# Changing a minibinder against a Basidiomycota ABM domain-containing protein

The target is an ABM domain-containing protein from Basidiomycota.

Target sequence: MVYTIIVHLKAKDLDSAEKIAWKLVDAATVYRKDKEQLGWLVHRDPKDPLKFAIVERFVNEASQKYHLENPYWLTFDPYVIPLLDGPMDLTRWEELPVPEPNQDSFEAGQKAQ

Starting binder: GNEEEEEEIEELLEEIFAEAEKKPERVRKFVLKNIAEVFKDEDKEFIIAALRTLLESLRKRKGFH

The two are predicted to dock like this:
């Protein structure tokens, strides 16, 4: 079952938020290549420029080990943590299985053009 | 930055590299290749805070992301 980690972060101030935004994007380009990584997605709150979210999807819970073995965290955590207003809020989830749409059915549902 | 901050940065880097020598080769190589580049162009107060966090992480083997 797909294992998901959702992380919420809040920057100390706008200058810190700019650095966090940059570092999150850089981290995404690295971590998305990890073995059994299904997505390492970064987001900024559209209404609060200090708030960010990470969605990390793994093939299963055991798959997280490959992410943790990537030494990139040695540059991520030390860079990001001093910029935060409080600790990261990390939660762990099992993704509910949603069937993939049939490709032909999806196109038919959009009406013939 | 002043001379006190520069000296603290140098001392922290020396401790970080010493700790990295005790780690698996993959970790050691990553620290040696990347740490100066990641923090270049940052103000010295920020660099000091980041390097202290890194040193603690290396000593405790803690990593979240």

All structures and binding effects described here, however plausible, are computed predictions rather than measurements.

## Candidate 1: F64->S

The binder's F64, in the terminal loop, hydrogen-bonds through its backbone to target D77. With serine here, the predicted effect is neutral, and the starting design stays. S64 keeps the backbone bond and adds a side-chain bond to D77, while neighboring binder contacts shift. The aromatic ring seems dispensable in this setting.

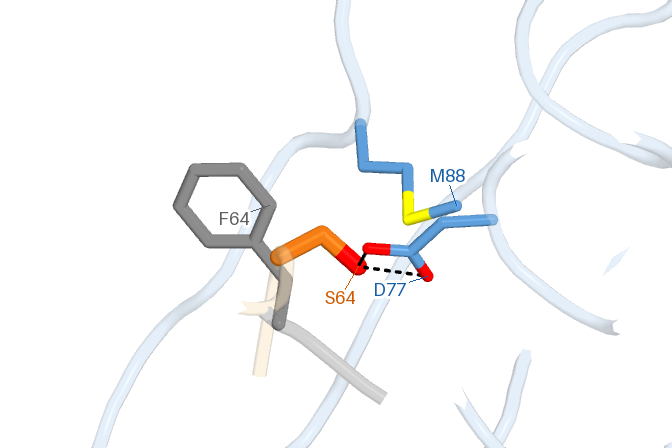
F64->S beside target D77 and M88, with the old side chain gray, the new one orange and target residues blue. Each close-up shows one of several predicted models, with close polar atoms joined by dashes; the description keeps to bonds found in a majority of the models.

## Candidate 2: F39->D and L54->K

In the binder, F39 of helix 2 rests against target Y79, and L54 of helix 3 against target L74 and P78. Giving both a charge makes the candidate far less likely to bind, by the model. No reliable bound arrangement emerges. Burying charges against nonpolar surfaces is probably costly, though the pair cannot show which change matters more.

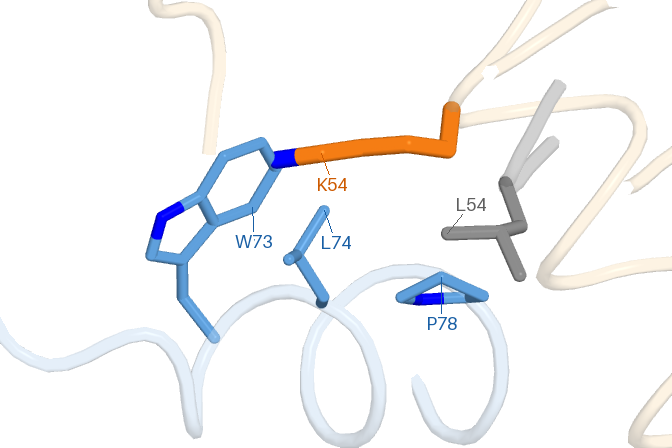
L54->K, overlaid on the earlier design's pose, near target W73, L74 and P78.

## Candidate 3: G63->P and H65->T

Binder G63 only grazes target L68, W73 and D77. Binder H65 lies against target V7 and F76 and hydrogen-bonds to Y31, E56 and D77. The predicted effect of replacing both is positive, and this becomes the best design so far.

P63 now sits against target L68 and W73, and T65 against target M88. Helix 2 trades some contacts for others, with binder K33 reaching target D26 and T75. Proline may stiffen the loop while supplying a nonpolar surface, but neither change can be credited alone.

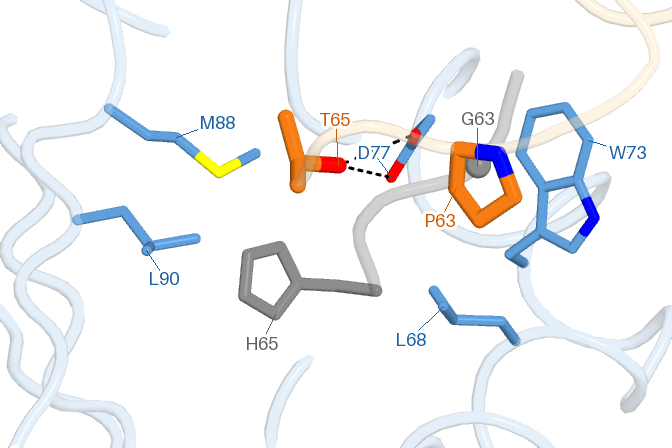
G63->P and H65->T, with the old binder overlaid on the new pose, near target L68, W73, D77, M88 and L90.

## Candidate 4: L54->F

In the best design so far, L54 touches target P78. Phenylalanine here has a strongly negative predicted effect. The ring reaches target L74 as well as P78, but binder N34 loses its hydrogen bond to target T75, and binder E37 leaves target Y79. The extra bulk may keep the neighboring helix from settling properly.

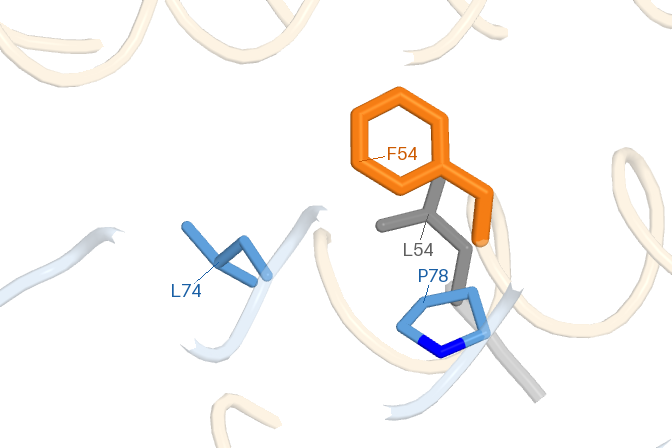
L54->F beside target L74 and P78.

## Candidate 5: F46->G

The binder's F46, in helix 3, covers target Y79, P82 and L83. By the model, the glycine version is much less likely to bind, and it cannot be placed on the target with confidence. Glycine removes the hydrophobic side chain and tends to destabilize helices, and either could account for the loss.

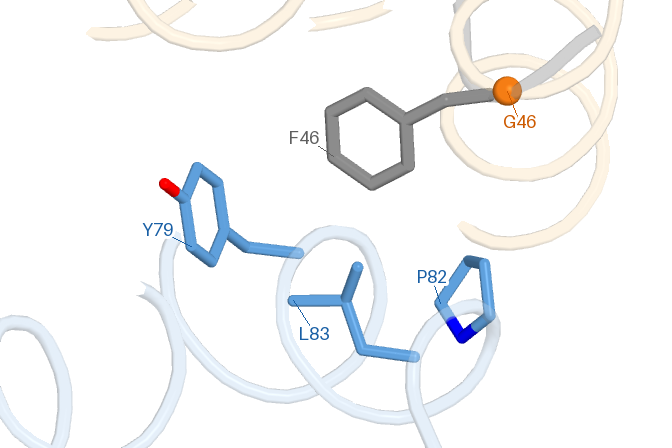
F46->G, overlaid on the earlier design's pose, near target Y79, P82 and L83.

## Candidate 6: D41->E and S57->A

Binder D41, in a loop, forms a salt bridge with target K19, while binder S57 in helix 3 meets target W73. Together the changes have a neutral predicted effect, and neither is kept. E41 preserves the bridge and adds a hydrogen bond to target Y79, and A57 still meets W73. Both seem to do much the same job as before.

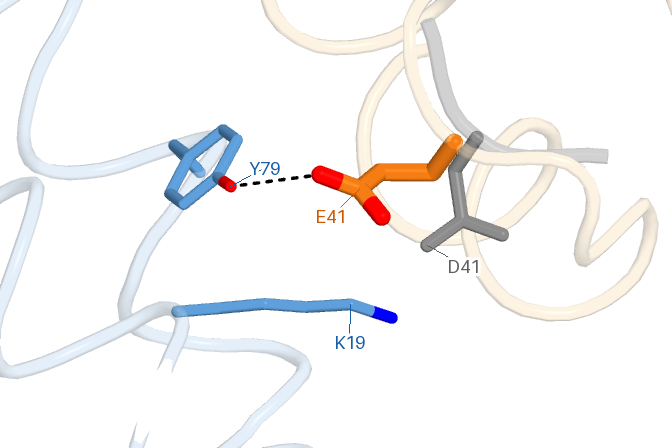
D41->E beside target K19 and Y79.

## Candidate 7: R61->V and T65->R

In the binder's terminal loop, R61 brushes target W73 and T65 rests on target M88. This candidate is less likely to bind, by the model. V61 finds no lasting partner, R65 contacts target L90 instead, and binder P63 loses target L68. The loop may sit less snugly, through either change or both.

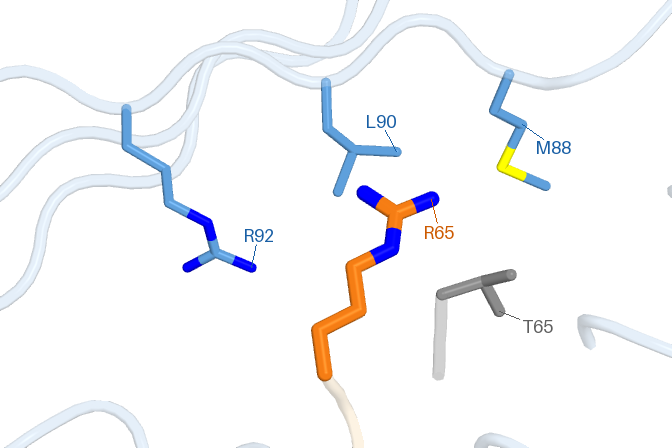
T65->R, with the old binder overlaid on the new pose, near target M88, L90 and R92.

## Candidate 8: K33->N

Binder K33, in helix 2, touches target T75 and forms a salt bridge with target D26, close to the target's like-charged K23. For asparagine, the predicted effect is negative. N33 makes no consistent contact, and binder N34 and E37 lose contacts with target T75, P78 and Y79. Lysine's longer reach may help seat this stretch of helix.

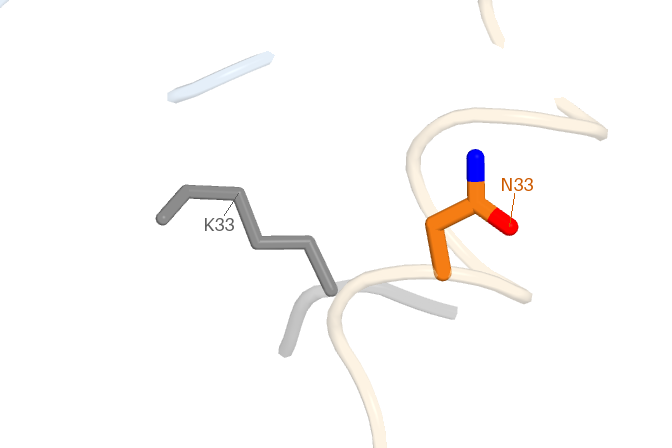
K33->N, with the old binder overlaid on the new pose and no target residue near enough to draw.

## Candidate 9: N34->S

The binder's N34, also in helix 2, lies against target T75 and P78 and hydrogen-bonds to the T75 backbone. Serine makes the design far more likely to bind, by the model, and joins P63 and T65 in the best design so far.

S34 still touches T75 but bonds to the backbone of target L74. A smaller polar side chain may let the helix fit more closely. Binder K33 loses both its bridge to target D26 and its proximity to target K23, so that salt bridge appears not to be essential.

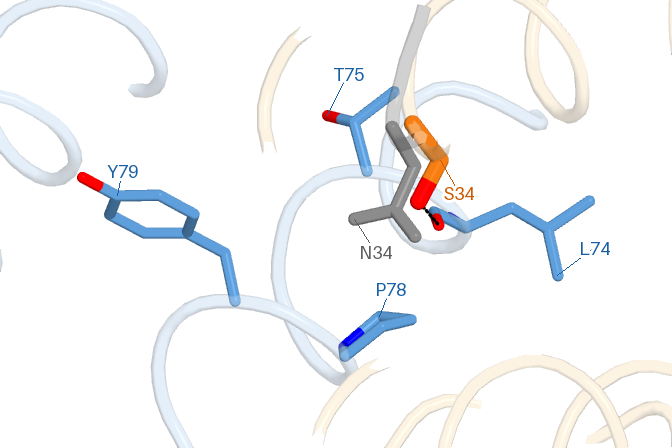
N34->S beside target L74, T75, P78 and Y79.

## Candidate 10: F30->Y

Binder F30, in helix 2, lies across target P71, Y72 and T75. Tyrosine leaves predicted binding about the same and is not adopted. Its ring meets the same residues, suggesting that the added hydroxyl neither interferes nor finds a useful partner.

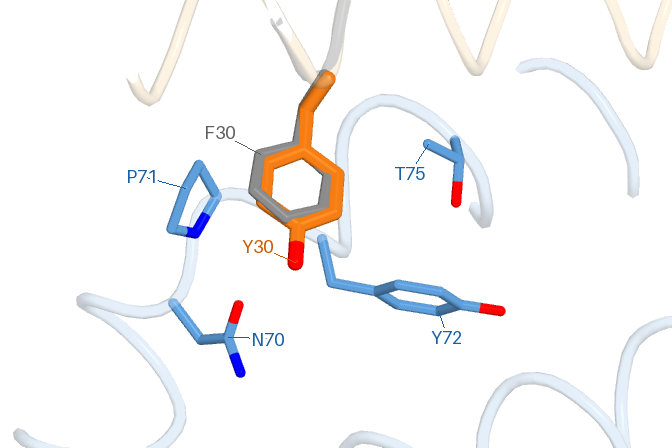
F30->Y beside target N70, P71, Y72 and T75.

## Candidate 11: A50->L and L54->M

On binder helix 3, A50 only skims target P78 and P82, while L54 contacts target L74 and P78. The pair's predicted effect is strongly negative. L50 reaches target P78 and Y79, but M54 holds only P78, and binder S34 loses its hydrogen bond to L74. Added bulk may push helix 2 out of place, although the changes are not tested separately.

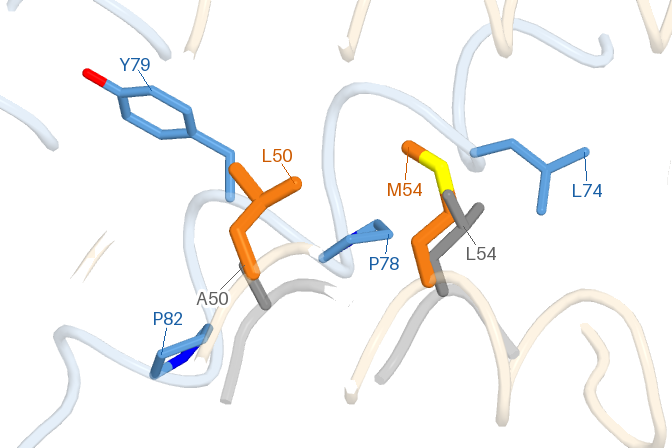
A50->L and L54->M beside target L74, P78, Y79 and P82.

## Candidate 12: F46->P

Proline replaces the binder ring that covers target Y79, P82 and L83. Binding becomes far less likely, by the model. P46 has no stable contact with the target, and binder E37 and T65 lose target W22 and M88, respectively. As with glycine, the likely causes are an uncovered hydrophobic patch and possibly a disturbed helix.

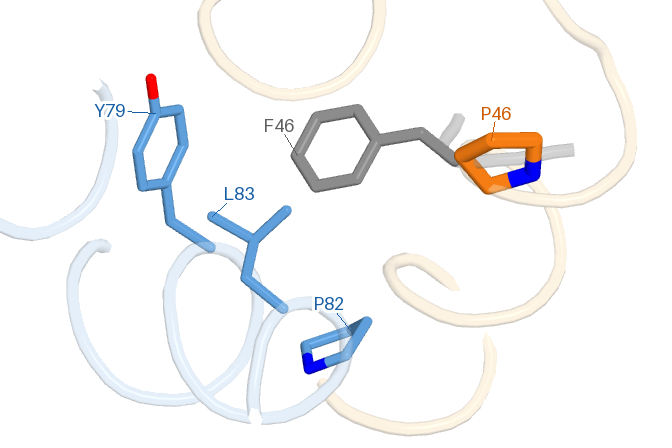
F46->P beside target Y79, P82 and L83.

## Candidate 13: F30->Y and R61->G

Binder F30 contacts target P71, Y72 and T75, whereas binder R61 hardly reaches target W73. The predicted effect is neutral, so the best design so far stands. Y30 keeps the ring's contacts, and G61 remains at the margin of W73. The arginine side chain apparently contributes little.

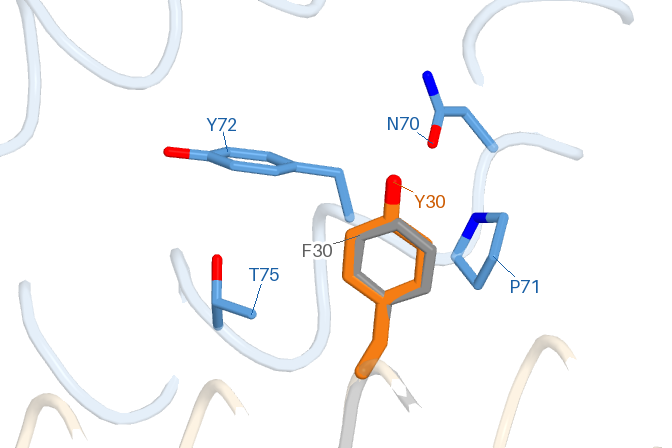
F30->Y with target N70, P71, Y72 and T75.

## Candidate 14: L54->K

Binder L54, against target L74 and P78, now changes to lysine on its own. By the model, the result is much less likely to bind. K54 touches P78 and hydrogen-bonds to the L74 backbone, while binder F46 loses target P82. The new bond probably cannot repay the cost of burying a charge. Given the phenylalanine result, this site seems to select for leucine's shape as well as its hydrophobicity.

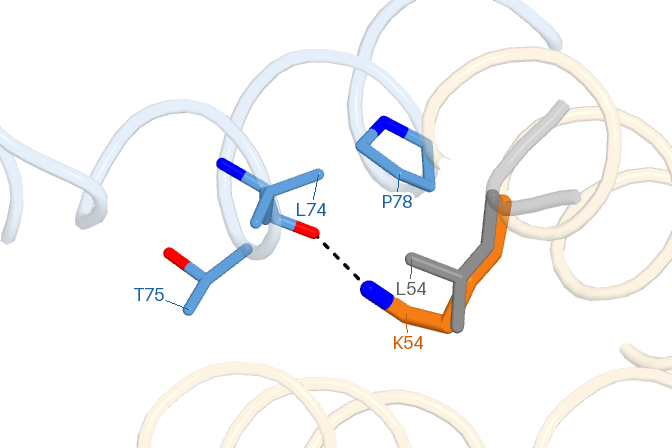
L54->K beside target L74, T75 and P78.

## Candidate 15: E37->L

The binder's E37, in helix 2, touches target W22 and forms a salt bridge with target K23, near the target's like-charged D26. Leucine is neutral in its predicted effect and is not kept. L37 lies against target W22, K23 and Y79, while binder K33 loses target T75. Nonpolar contact and relief from repulsion may roughly offset the lost bridge.

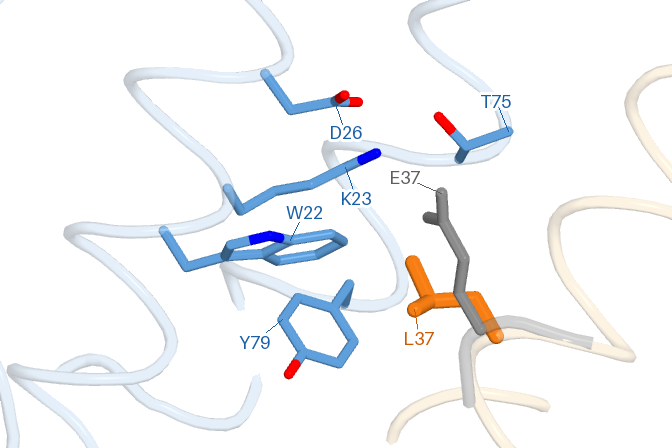
E37->L beside target W22, K23, D26, T75 and Y79.

## Candidate 16: S34->N and R61->Q

Binder S34 touches target T75 and bonds to the target's L74 backbone, and binder R61 grazes target W73. Changing both gives a negative predicted effect. N34 bonds to the T75 backbone again and regains target P78, while Q61 stays peripheral. Losing serine is the likelier cause, since candidate 9 isolates its benefit.

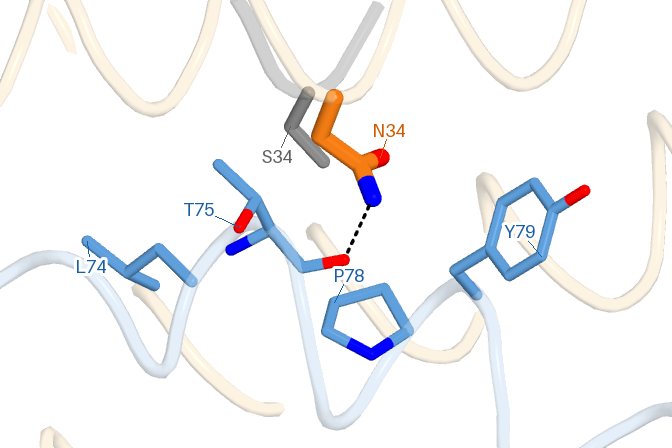
S34->N beside target L74, T75, P78 and Y79.

## Candidate 17: T53->V

Binder T53, in helix 3, sits against target P78 and I81. With valine the design is about as likely to bind, by the model, and threonine stays. V53 keeps those contacts and adds target D77. The side chains share a branched shape, which may matter more than the hydroxyl.

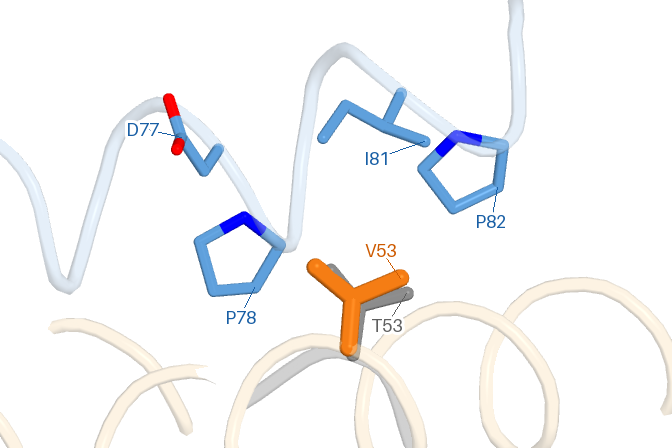
T53->V beside target D77, P78, I81 and P82.

## Candidate 18: R61->Y

Tyrosine replaces binder R61, which has only glancing contact with target W73. The predicted effect is neutral, and the change is left out. Y61 lies against target W73 and L74, and the contacts do not explain why this brings no gain.

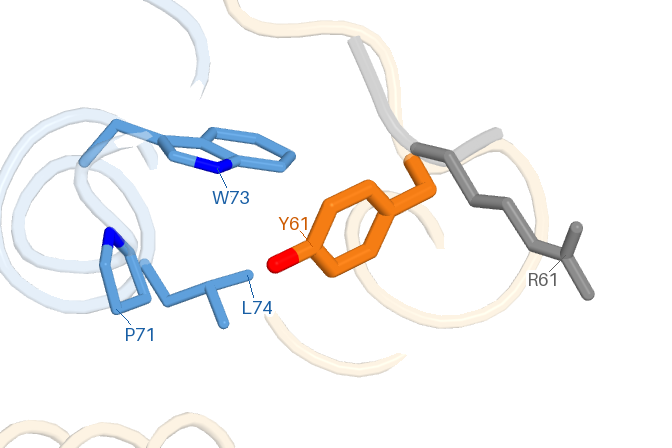
R61->Y beside target P71, W73 and L74.

## The resulting design

The best design overall is candidate 9, carrying N34->S, G63->P and H65->T. By the model, it is far more likely to bind than the starting design, and its interface is predicted with confidence.

Final binder: GNEEEEEEIEELLEEIFAEAEKKPERVRKFVLKSIAEVFKDEDKEFIIAALRTLLESLRKRKPFT

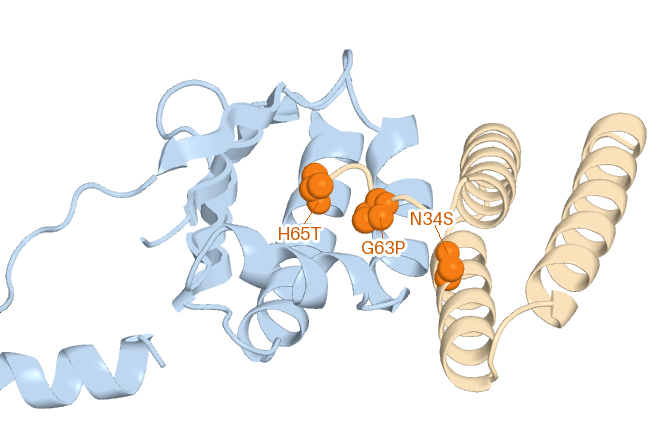
The whole final complex, with the target pale blue, the binder pale orange and side chains that differ from the start as orange spheres.

## What this target wants from a binder

The predictions favor closely fitted, mostly nonpolar contact along the target's helical stretch from P71 to L83. The clearest binder anchors are F46, an aromatic ring over target Y79, P82 and L83, and L54, a leucine against target L74 and P78. Beside them, a small serine at binder position 34 is favored over asparagine and bonds to the target backbone. Lysine fares better than asparagine at binder position 33, and P63 with T65 is favored as a pair in the terminal loop.

Other binder positions allow some choice: phenylalanine or tyrosine at 30, glutamate or leucine at 37, either acidic residue at 41, threonine or valine at 53, a small residue at 57, and quite varied side chains at 61.

The predictions argue against glycine or proline at binder position 46, lysine or phenylalanine at 54, and the combinations L50 with M54 and V61 with R65. They favor preserving the fit around the anchors over simply adding contacts.